The target is an N-acetyltransferase from Corynebacterium.

Target sequence: MEQTSSPGTNAAQGDSRLEVSRTESSYLLDVEGQRAGFADFLDRGEVRDFNHTVVFPEFRGRGLSAPLIEGALQDTRRAGLKVRPTCSAVARFIEGNPEYQDLVVQEG

Starting binder sequence: SEELDEEEEEILEEIYEELDYLENKLRRQGLDLNYIFEDSEGGKVSIKFLMKKIRKLIRRKNLKAAIKYFRKFIDYYLEAKEQ

Folding the sequences together gives this model.
């Protein structure tokens, strides 16, 4: 399908998948077009501090924090930023997914 | 008169804890908890009043309504953060 204008995204027709998007201060998870959760962040210099993660109750038990957090970390890497995992959900995700350990800021 | 199982009670507790957390976060960011928004009925409510309503629904074990208003609160929270 070709774009009909110059939109900011190339989202596929129909919301039959997981989508992670970003605002100026949050990553948002949508499941088939319905908001399922978010991860807040605050940028301080070259460090993105992930300080709060929520998955809505209707989406509990589906493991949806993982795709939200992974999408956020991948986007943060593409932005050239380091990560401070202040939120325990993000910290635990990185602990279980060591390929993201290189993003974690080493502050003394 | 809804009877809730243990998992449903945990959902209400989580919503309550989340409201407390986000209230503190909004205050630290200097956002106005008295800001007025218009609900779907044309009524005017503050974010503070909305939080109070959600807490009342939780105390009454009204899971469906608590979730409904919690989602409205989160929509406002996410929008307000971008101000």
């Amino acid at each position: 399908m070709e774009q009909t204008s110059s939109p900011g995204t190339n989202a596929a027709q129909g919301d039959s998948r997981l989508e992670v998007s970003r605002t100026e201060s949050s990553y948002l998870l949508d499941v088939e077009g319905q908001r399922a959760g978010f991860a807040d962040f605050l940028d301080r210099g070259e460090v993105r501090d992930f300080n709060h993660t929520v998955v809505f109750p209707e989406f509990r038990g589906r493991g949806l924090s993982a795709p939200l957090i992974e999408g956020a970390l991948q986007d943060t890497r593409r932005a050239g930023l380091k990560v401070r995992p202040t939120c325990s959900a993000v910290a635990r995700f990185i602990e279980g997914n060591p390929e993201y350990q290189d993003l974690v800021v080493q502050e003394g | 008169s809804e009877e809730l199982d243990e998992e449903e009670e945990e959902i209400l507790e989580e919503i309550y804890e989340e409201l407390d957390y986000l209230e503190n976060k909004l205050r630290r960011q200097g956002l106005d908890l008295n800001y007025i928004f218009e609900d779907s009925e044309g009524g005017k409510v503050s974010i503070k009043f909305l939080m109070k309503k959600i807490r009342k629904l939780i105390r009454r074990k009204n899971l469906k309504a608590a979730i409904k208003y919690f989602r409205k609160f989160i929509d406002y929270y996410l929008e307000a953060k971008e101000q």

None of these binders was made or assayed, so every structure and binding effect described here is a computed prediction.

The first variant was K25Y, in helix 1 of the binder, where Lys25 formed a salt bridge with the target's Asp40 and hydrogen-bonded to its Asn51. Should this mutation be made, the prediction ran, recognition would continue essentially unaltered. The tyrosine found no steady partner, suggesting that the lysine's bonds added little. The starting design remained the parent sequence, the one to beat.

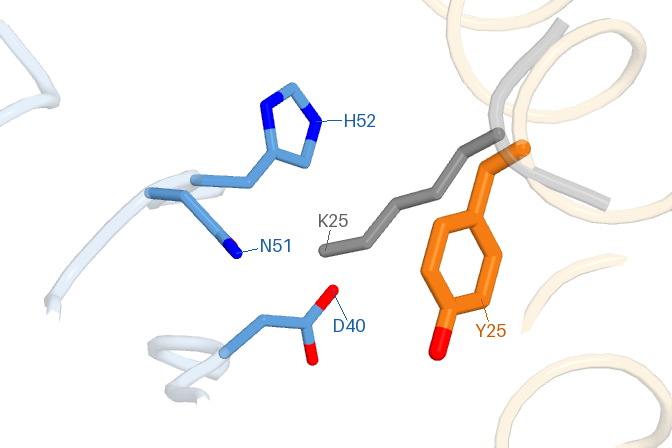
K25Y near the target's Asp40, Asn51 and His52, with the old side chain gray, the new one orange and target residues blue. Only one of the repeated predictions is pictured each time, with dashes for its possible hydrogen bonds; the text follows the consensus of the predictions, so the two can differ.

I15M changed a helix 1 isoleucine that rested against the target's Pro57. Binding was evaluated, and the mutation was predicted to hurt it. Methionine only grazed the proline, probably because its flexible chain fitted the ring less snugly than a branched one. Ile15 stayed.

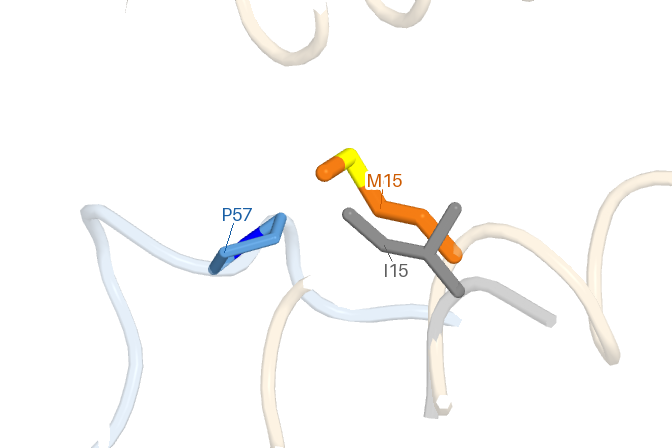
I15M beside the target's Pro57.

Y21V replaced a helix 1 tyrosine that lay against the target's His52 and hydrogen-bonded to the backbone of its Asn51. The short version: likely better binding. Valine gave up the hydrogen bond but still touched His52, while the binder's Leu22 reached target Phe38 and its Lys25 settled against target Asp40 and His52. Removing the bulky ring may have let the helix seat better, although binder Phe70 lost contact with target Phe56. This became the parent sequence.

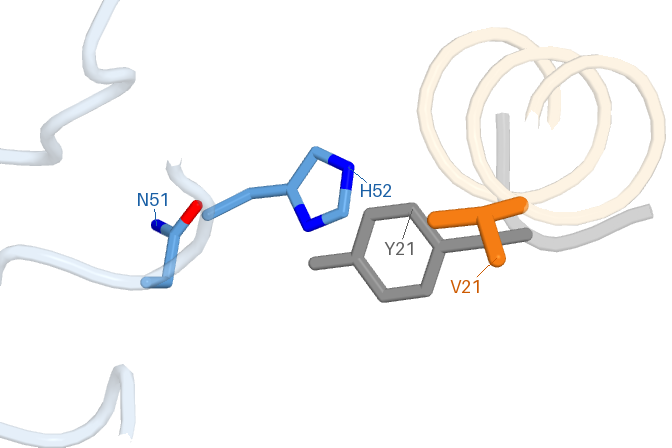
Y21V with the target's Asn51 and His52.

E18H altered a helix 1 glutamate that hydrogen-bonded to the target's His52. With it, predicted binding came out stronger than for the parent sequence. Histidine kept that bond and added contact with target Val54, so a small polar ring seemed to suit both neighbors. The binder's Glu10 and Ile11 also engaged target Arg60. E18H was carried forward alongside Y21V.

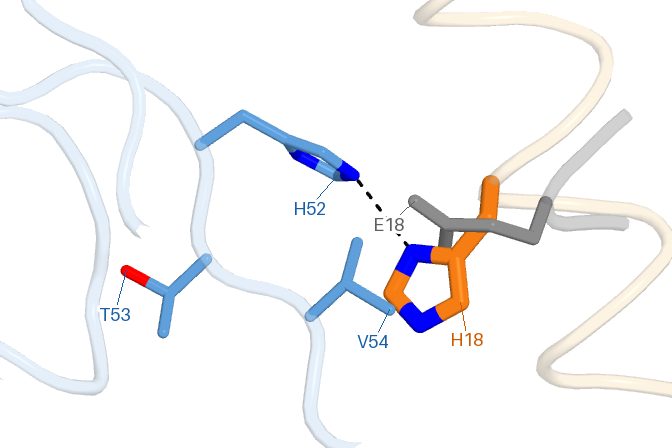
E18H with the target's His52, Thr53 and Val54.

E14D+I74F changed Glu14 in helix 1, salt-bridged to the target's Arg60, and Ile74 in helix 3, nestled against the target's Phe38 and Phe56. Should both be made, recognition was expected to deteriorate sharply. Asp14 kept the salt bridge, and Phe74 additionally reached target Leu28, but binder Leu78 lost target Phe38. The larger ring may have crowded this hydrophobic patch, though the shortened acid could share the blame. Neither was kept.

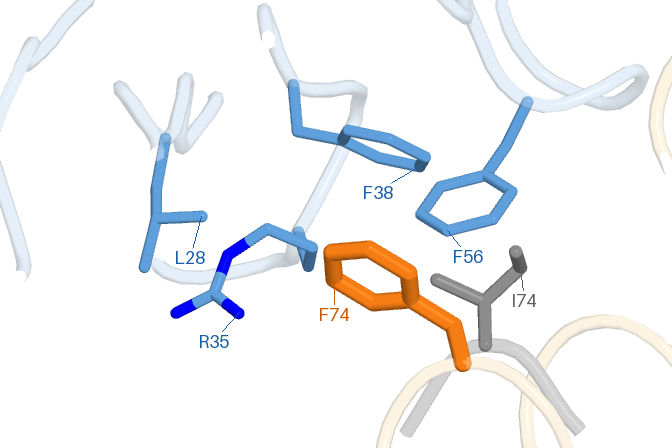
I74F among the target's Leu28, Arg35, Phe38 and Phe56.

D75M replaced a helix 3 aspartate with no steady target contact. On evaluation, it neither helped nor hurt predicted binding. Methionine found no partner either, presumably lying outside the interface, and the parent sequence stood.

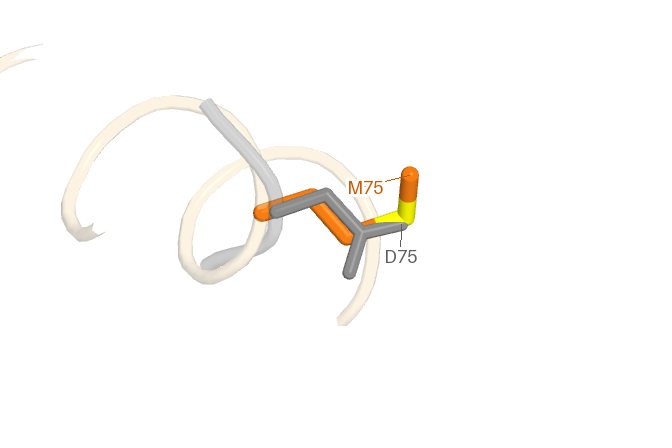
D75M, with no target residue close enough to draw.

H18F+I67Y changed His18, which met the target's His52 and Val54, and Ile67 in helix 3, which touched the target's Pro57. In short: likely much worse binding. Phe18 added target Phe38 but could not hydrogen-bond to His52, while Tyr67 spread over target Phe56, Pro57 and Glu58, hydrogen-bonding to the last. The binder's Glu10 and Ile11 lost target Arg60. Either ring might have shifted the binder despite its own new contacts, and the pair was dropped.

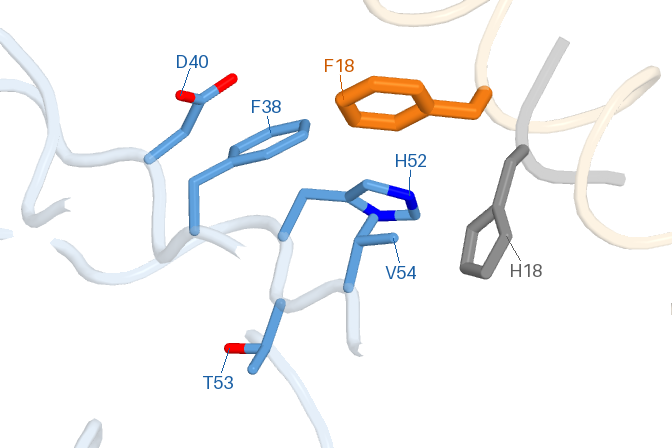
H18F with the target's Phe38, Asp40, His52, Thr53 and Val54.

H18D+L78V changed the same histidine along with Leu78, which lay in helix 3 against the target's Leu28 and Phe38. With these mutations, modelled binding came out far weaker than for the parent sequence. Asp18 still hydrogen-bonded to target His52 but left Val54 and paired with Arg60, which lost the binder's Glu10 and Ile11. Val78 only brushed Phe38. Thinner hydrophobic contact at either site could explain the result, and both were discarded.

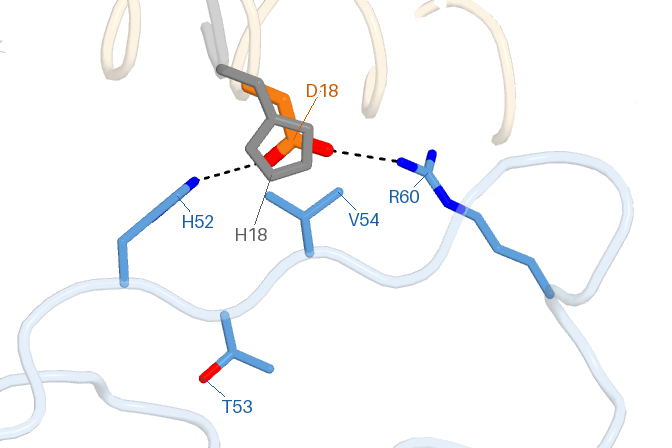
H18D with the target's His52, Thr53, Val54 and Arg60.

K81A removed a helix 3 lysine that hydrogen-bonded to the target's Ser25 and Ser26 and formed a salt bridge with its Asp40. Were it made, recognition was predicted to deteriorate. Alanine scarcely reached Ser25, suggesting that this polar patch needed the lysine's length and charged tip. Lys81 was retained.

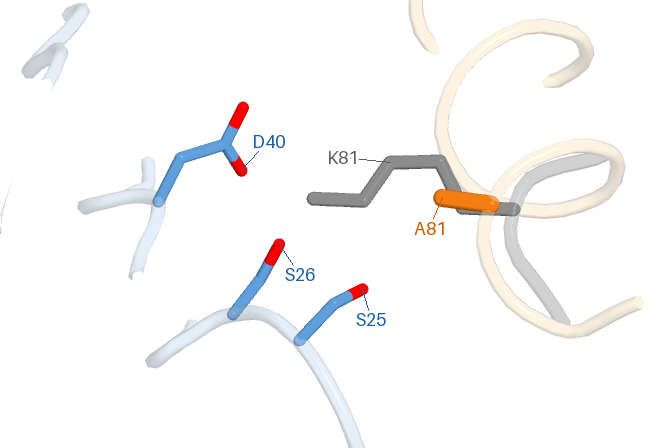
K81A with the target's Ser25, Ser26 and Asp40.

V21E changed the binder valine that sat against the target's His52. Binding was evaluated, and the mutation hurt it badly in the prediction. Glutamate still touched His52 and even hydrogen-bonded to it, but binder Lys25 no longer lay against target Asp40. Partly burying a charge probably cost more than the bond repaid. Since valine had also beaten tyrosine, the site seemed to prefer something small and nonpolar. Val21 stayed.

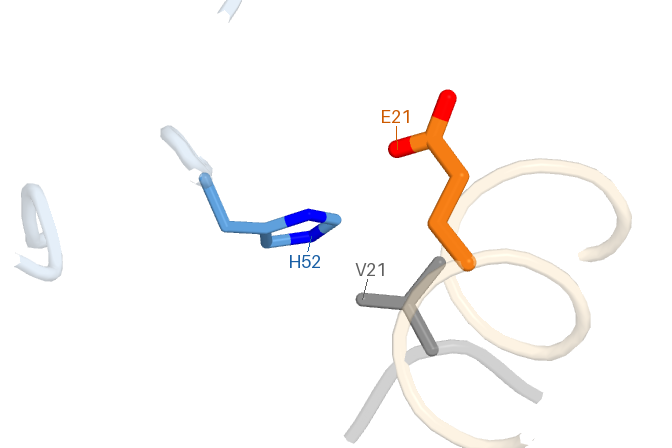
V21E beside the target's His52.

E14D+I74D revisited Glu14, the partner of the target's Arg60, and Ile74, which met the target's Phe38 and Phe56. The short version: likely far worse binding. The variant could not be placed on the target with confidence, so its contacts were unknown. A carboxylate against aromatic rings was a plausible cause, but E14D was never tried alone and could not be cleared. The parent sequence was unchanged.

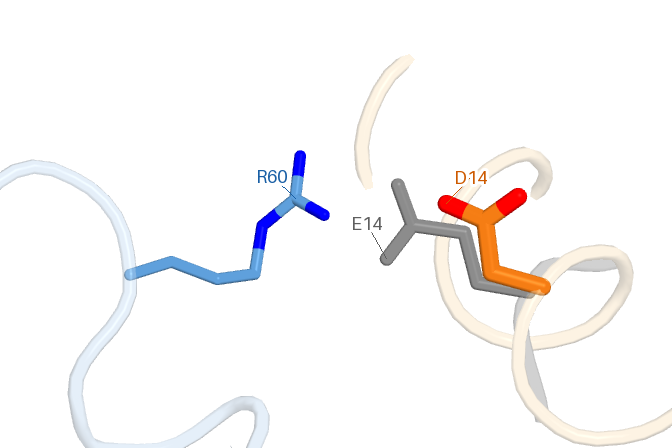
E14D near the target's Arg60, with the variant laid onto the earlier design's pose.

I67T altered the binder isoleucine touching the target's Pro57. With it, computed binding came out about equal to that of the parent sequence. Threonine, similarly branched, preserved the contact, which apparently did not require a wholly nonpolar side chain. It was not adopted.

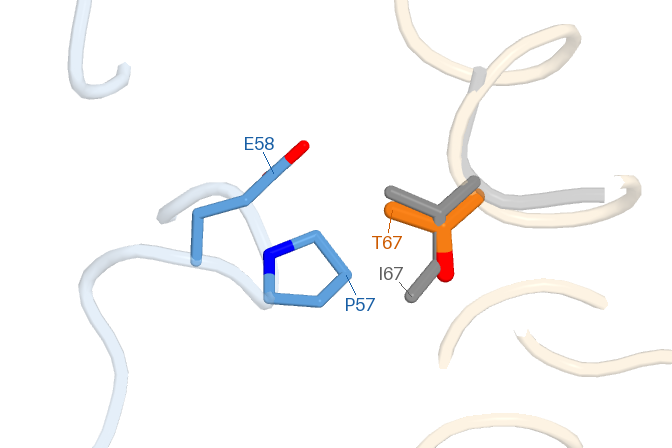
I67T with the target's Pro57 and Glu58.

L22M+I74A changed Leu22 in helix 1, then touching the target's His52, and Ile74, against the target's Phe38 and Phe56. Should both be made, recognition was predicted to improve. Met22 spanned His52 and Phe38, while Ala74 kept only Phe56. The smaller residue may have made room for methionine to reach Phe38 from the other helix, though neither mutation was isolated. Binder Lys25 lost its salt bridge to target Asp40, again appearing dispensable. Both mutations joined the parent sequence.

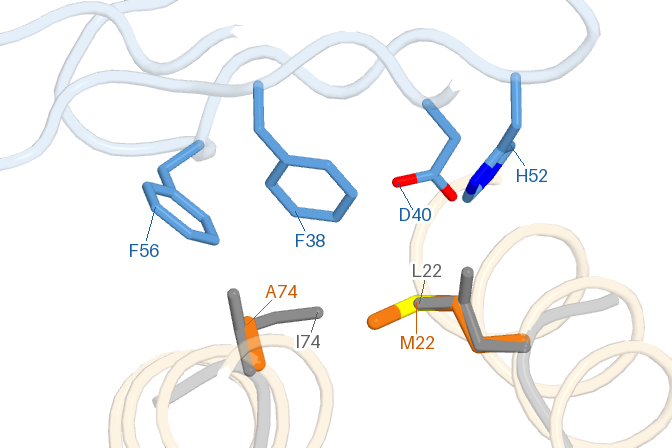
L22M+I74A with the target's Phe38, Asp40, His52 and Phe56.

Y76F removed the hydroxyl from a helix 3 tyrosine that had no lasting contact with the target. When binding was evaluated, no real effect was predicted. Phenylalanine likewise stayed clear of the target, which probably explained the indifference, and it was not taken up.

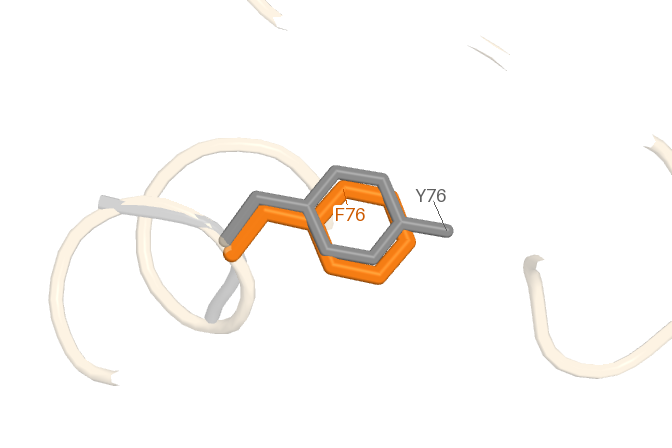
Y76F, with no target residue near enough to show.

L78T returned to the binder leucine lying against the target's Leu28 and Phe38. In brief: likely worse binding. Threonine only skimmed those residues and target Arg35. Like valine earlier, it seemed too short to reach the hydrophobic surface, and here no second mutation clouded the result. Leu78 stayed.

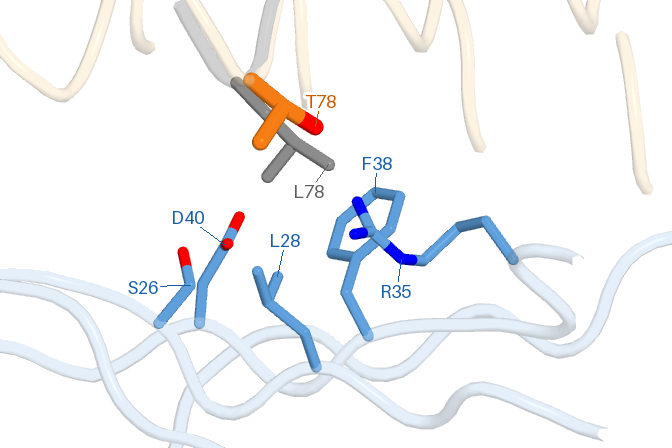
L78T with the target's Ser26, Leu28, Arg35, Phe38 and Asp40.

M22T+E82K changed Met22, which bridged the target's Phe38 and His52, and Glu82 in helix 3, which hydrogen-bonded to the target's Thr23, Ser25 and Glu24 backbone despite sitting near the Glu24 charge. With this pair, predicted binding came out much weaker than for the parent sequence. Thr22 lost Phe38 and hardly met His52, while Lys82 formed no steady contact, even with Glu24. Either loss could have been responsible, and neither mutation was kept.

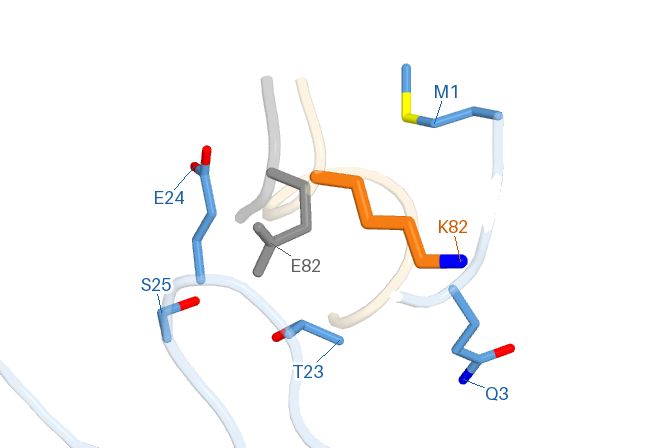
E82K near the target's Thr23, Glu24 and Ser25.

S40D+I67T changed the binder's Ser40, a loop residue without steady target contact, and Ile67, now touching the target's Pro57 and Glu58. Should both be made, recognition was expected to continue about as before. The new aspartate remained unengaged and threonine kept both neighbors, in keeping with its earlier neutrality. The parent sequence stood.

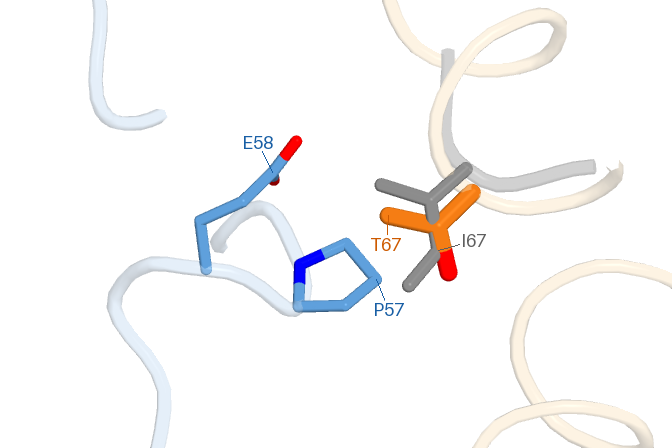
I67T beside the target's Pro57 and Glu58.

The best design overall carried E18H+Y21V+L22M+I74A. It had a confidently modelled interface and was predicted to bind far better than the starting design.

Final binder sequence: SEELDEEEEEILEEIYEHLDVMENKLRRQGLDLNYIFEDSEGGKVSIKFLMKKIRKLIRRKNLKAAIKYFRKFADYYLEAKEQ

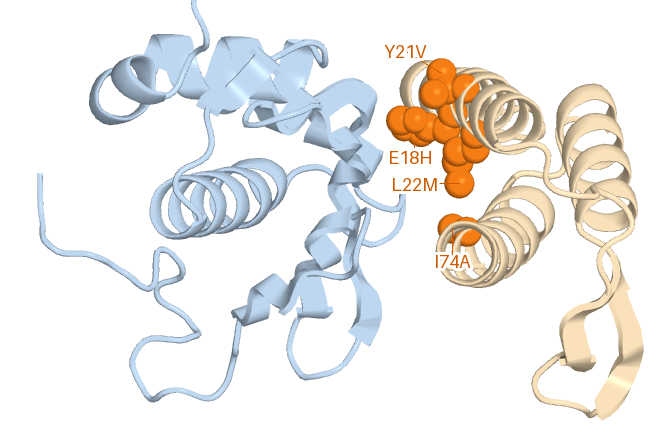
The final complex, with the target pale blue, the binder pale orange and side chains that differ from the start as orange spheres.

The predictions favored a binder whose helices 1 and 3 shared the hydrophobic surface around the target's Phe38 and Phe56. On helix 1, they favored isoleucine at 15 against target Pro57, histidine at 18 between target His52 and Val54, and a small nonpolar residue at 21. Methionine at 22 and alanine at 74 were favored as a pair. Helix 3 did best with leucine at 78, reaching target Leu28 and Phe38, and lysine at 81, reaching target Ser25, Ser26 and Asp40. The binder's Glu14 and Glu82 were best left alone, though each was changed only in combination, and its Phe70, Arg71 and Tyr77 made contacts that were never probed. Binder positions 25, 40, 75 and 76 tolerated the changes tried, as position 67 did threonine.

The predictions argued against methionine at 15, an acid at 21 and shorter side chains at 78 or 81. Less certainly, since these came in pairs, they disfavored phenylalanine or aspartate at 18 or 74, tyrosine at 67 and threonine at 22. Overall, they rewarded side chains that fitted this surface over those that simply added bulk or another hydrogen bond.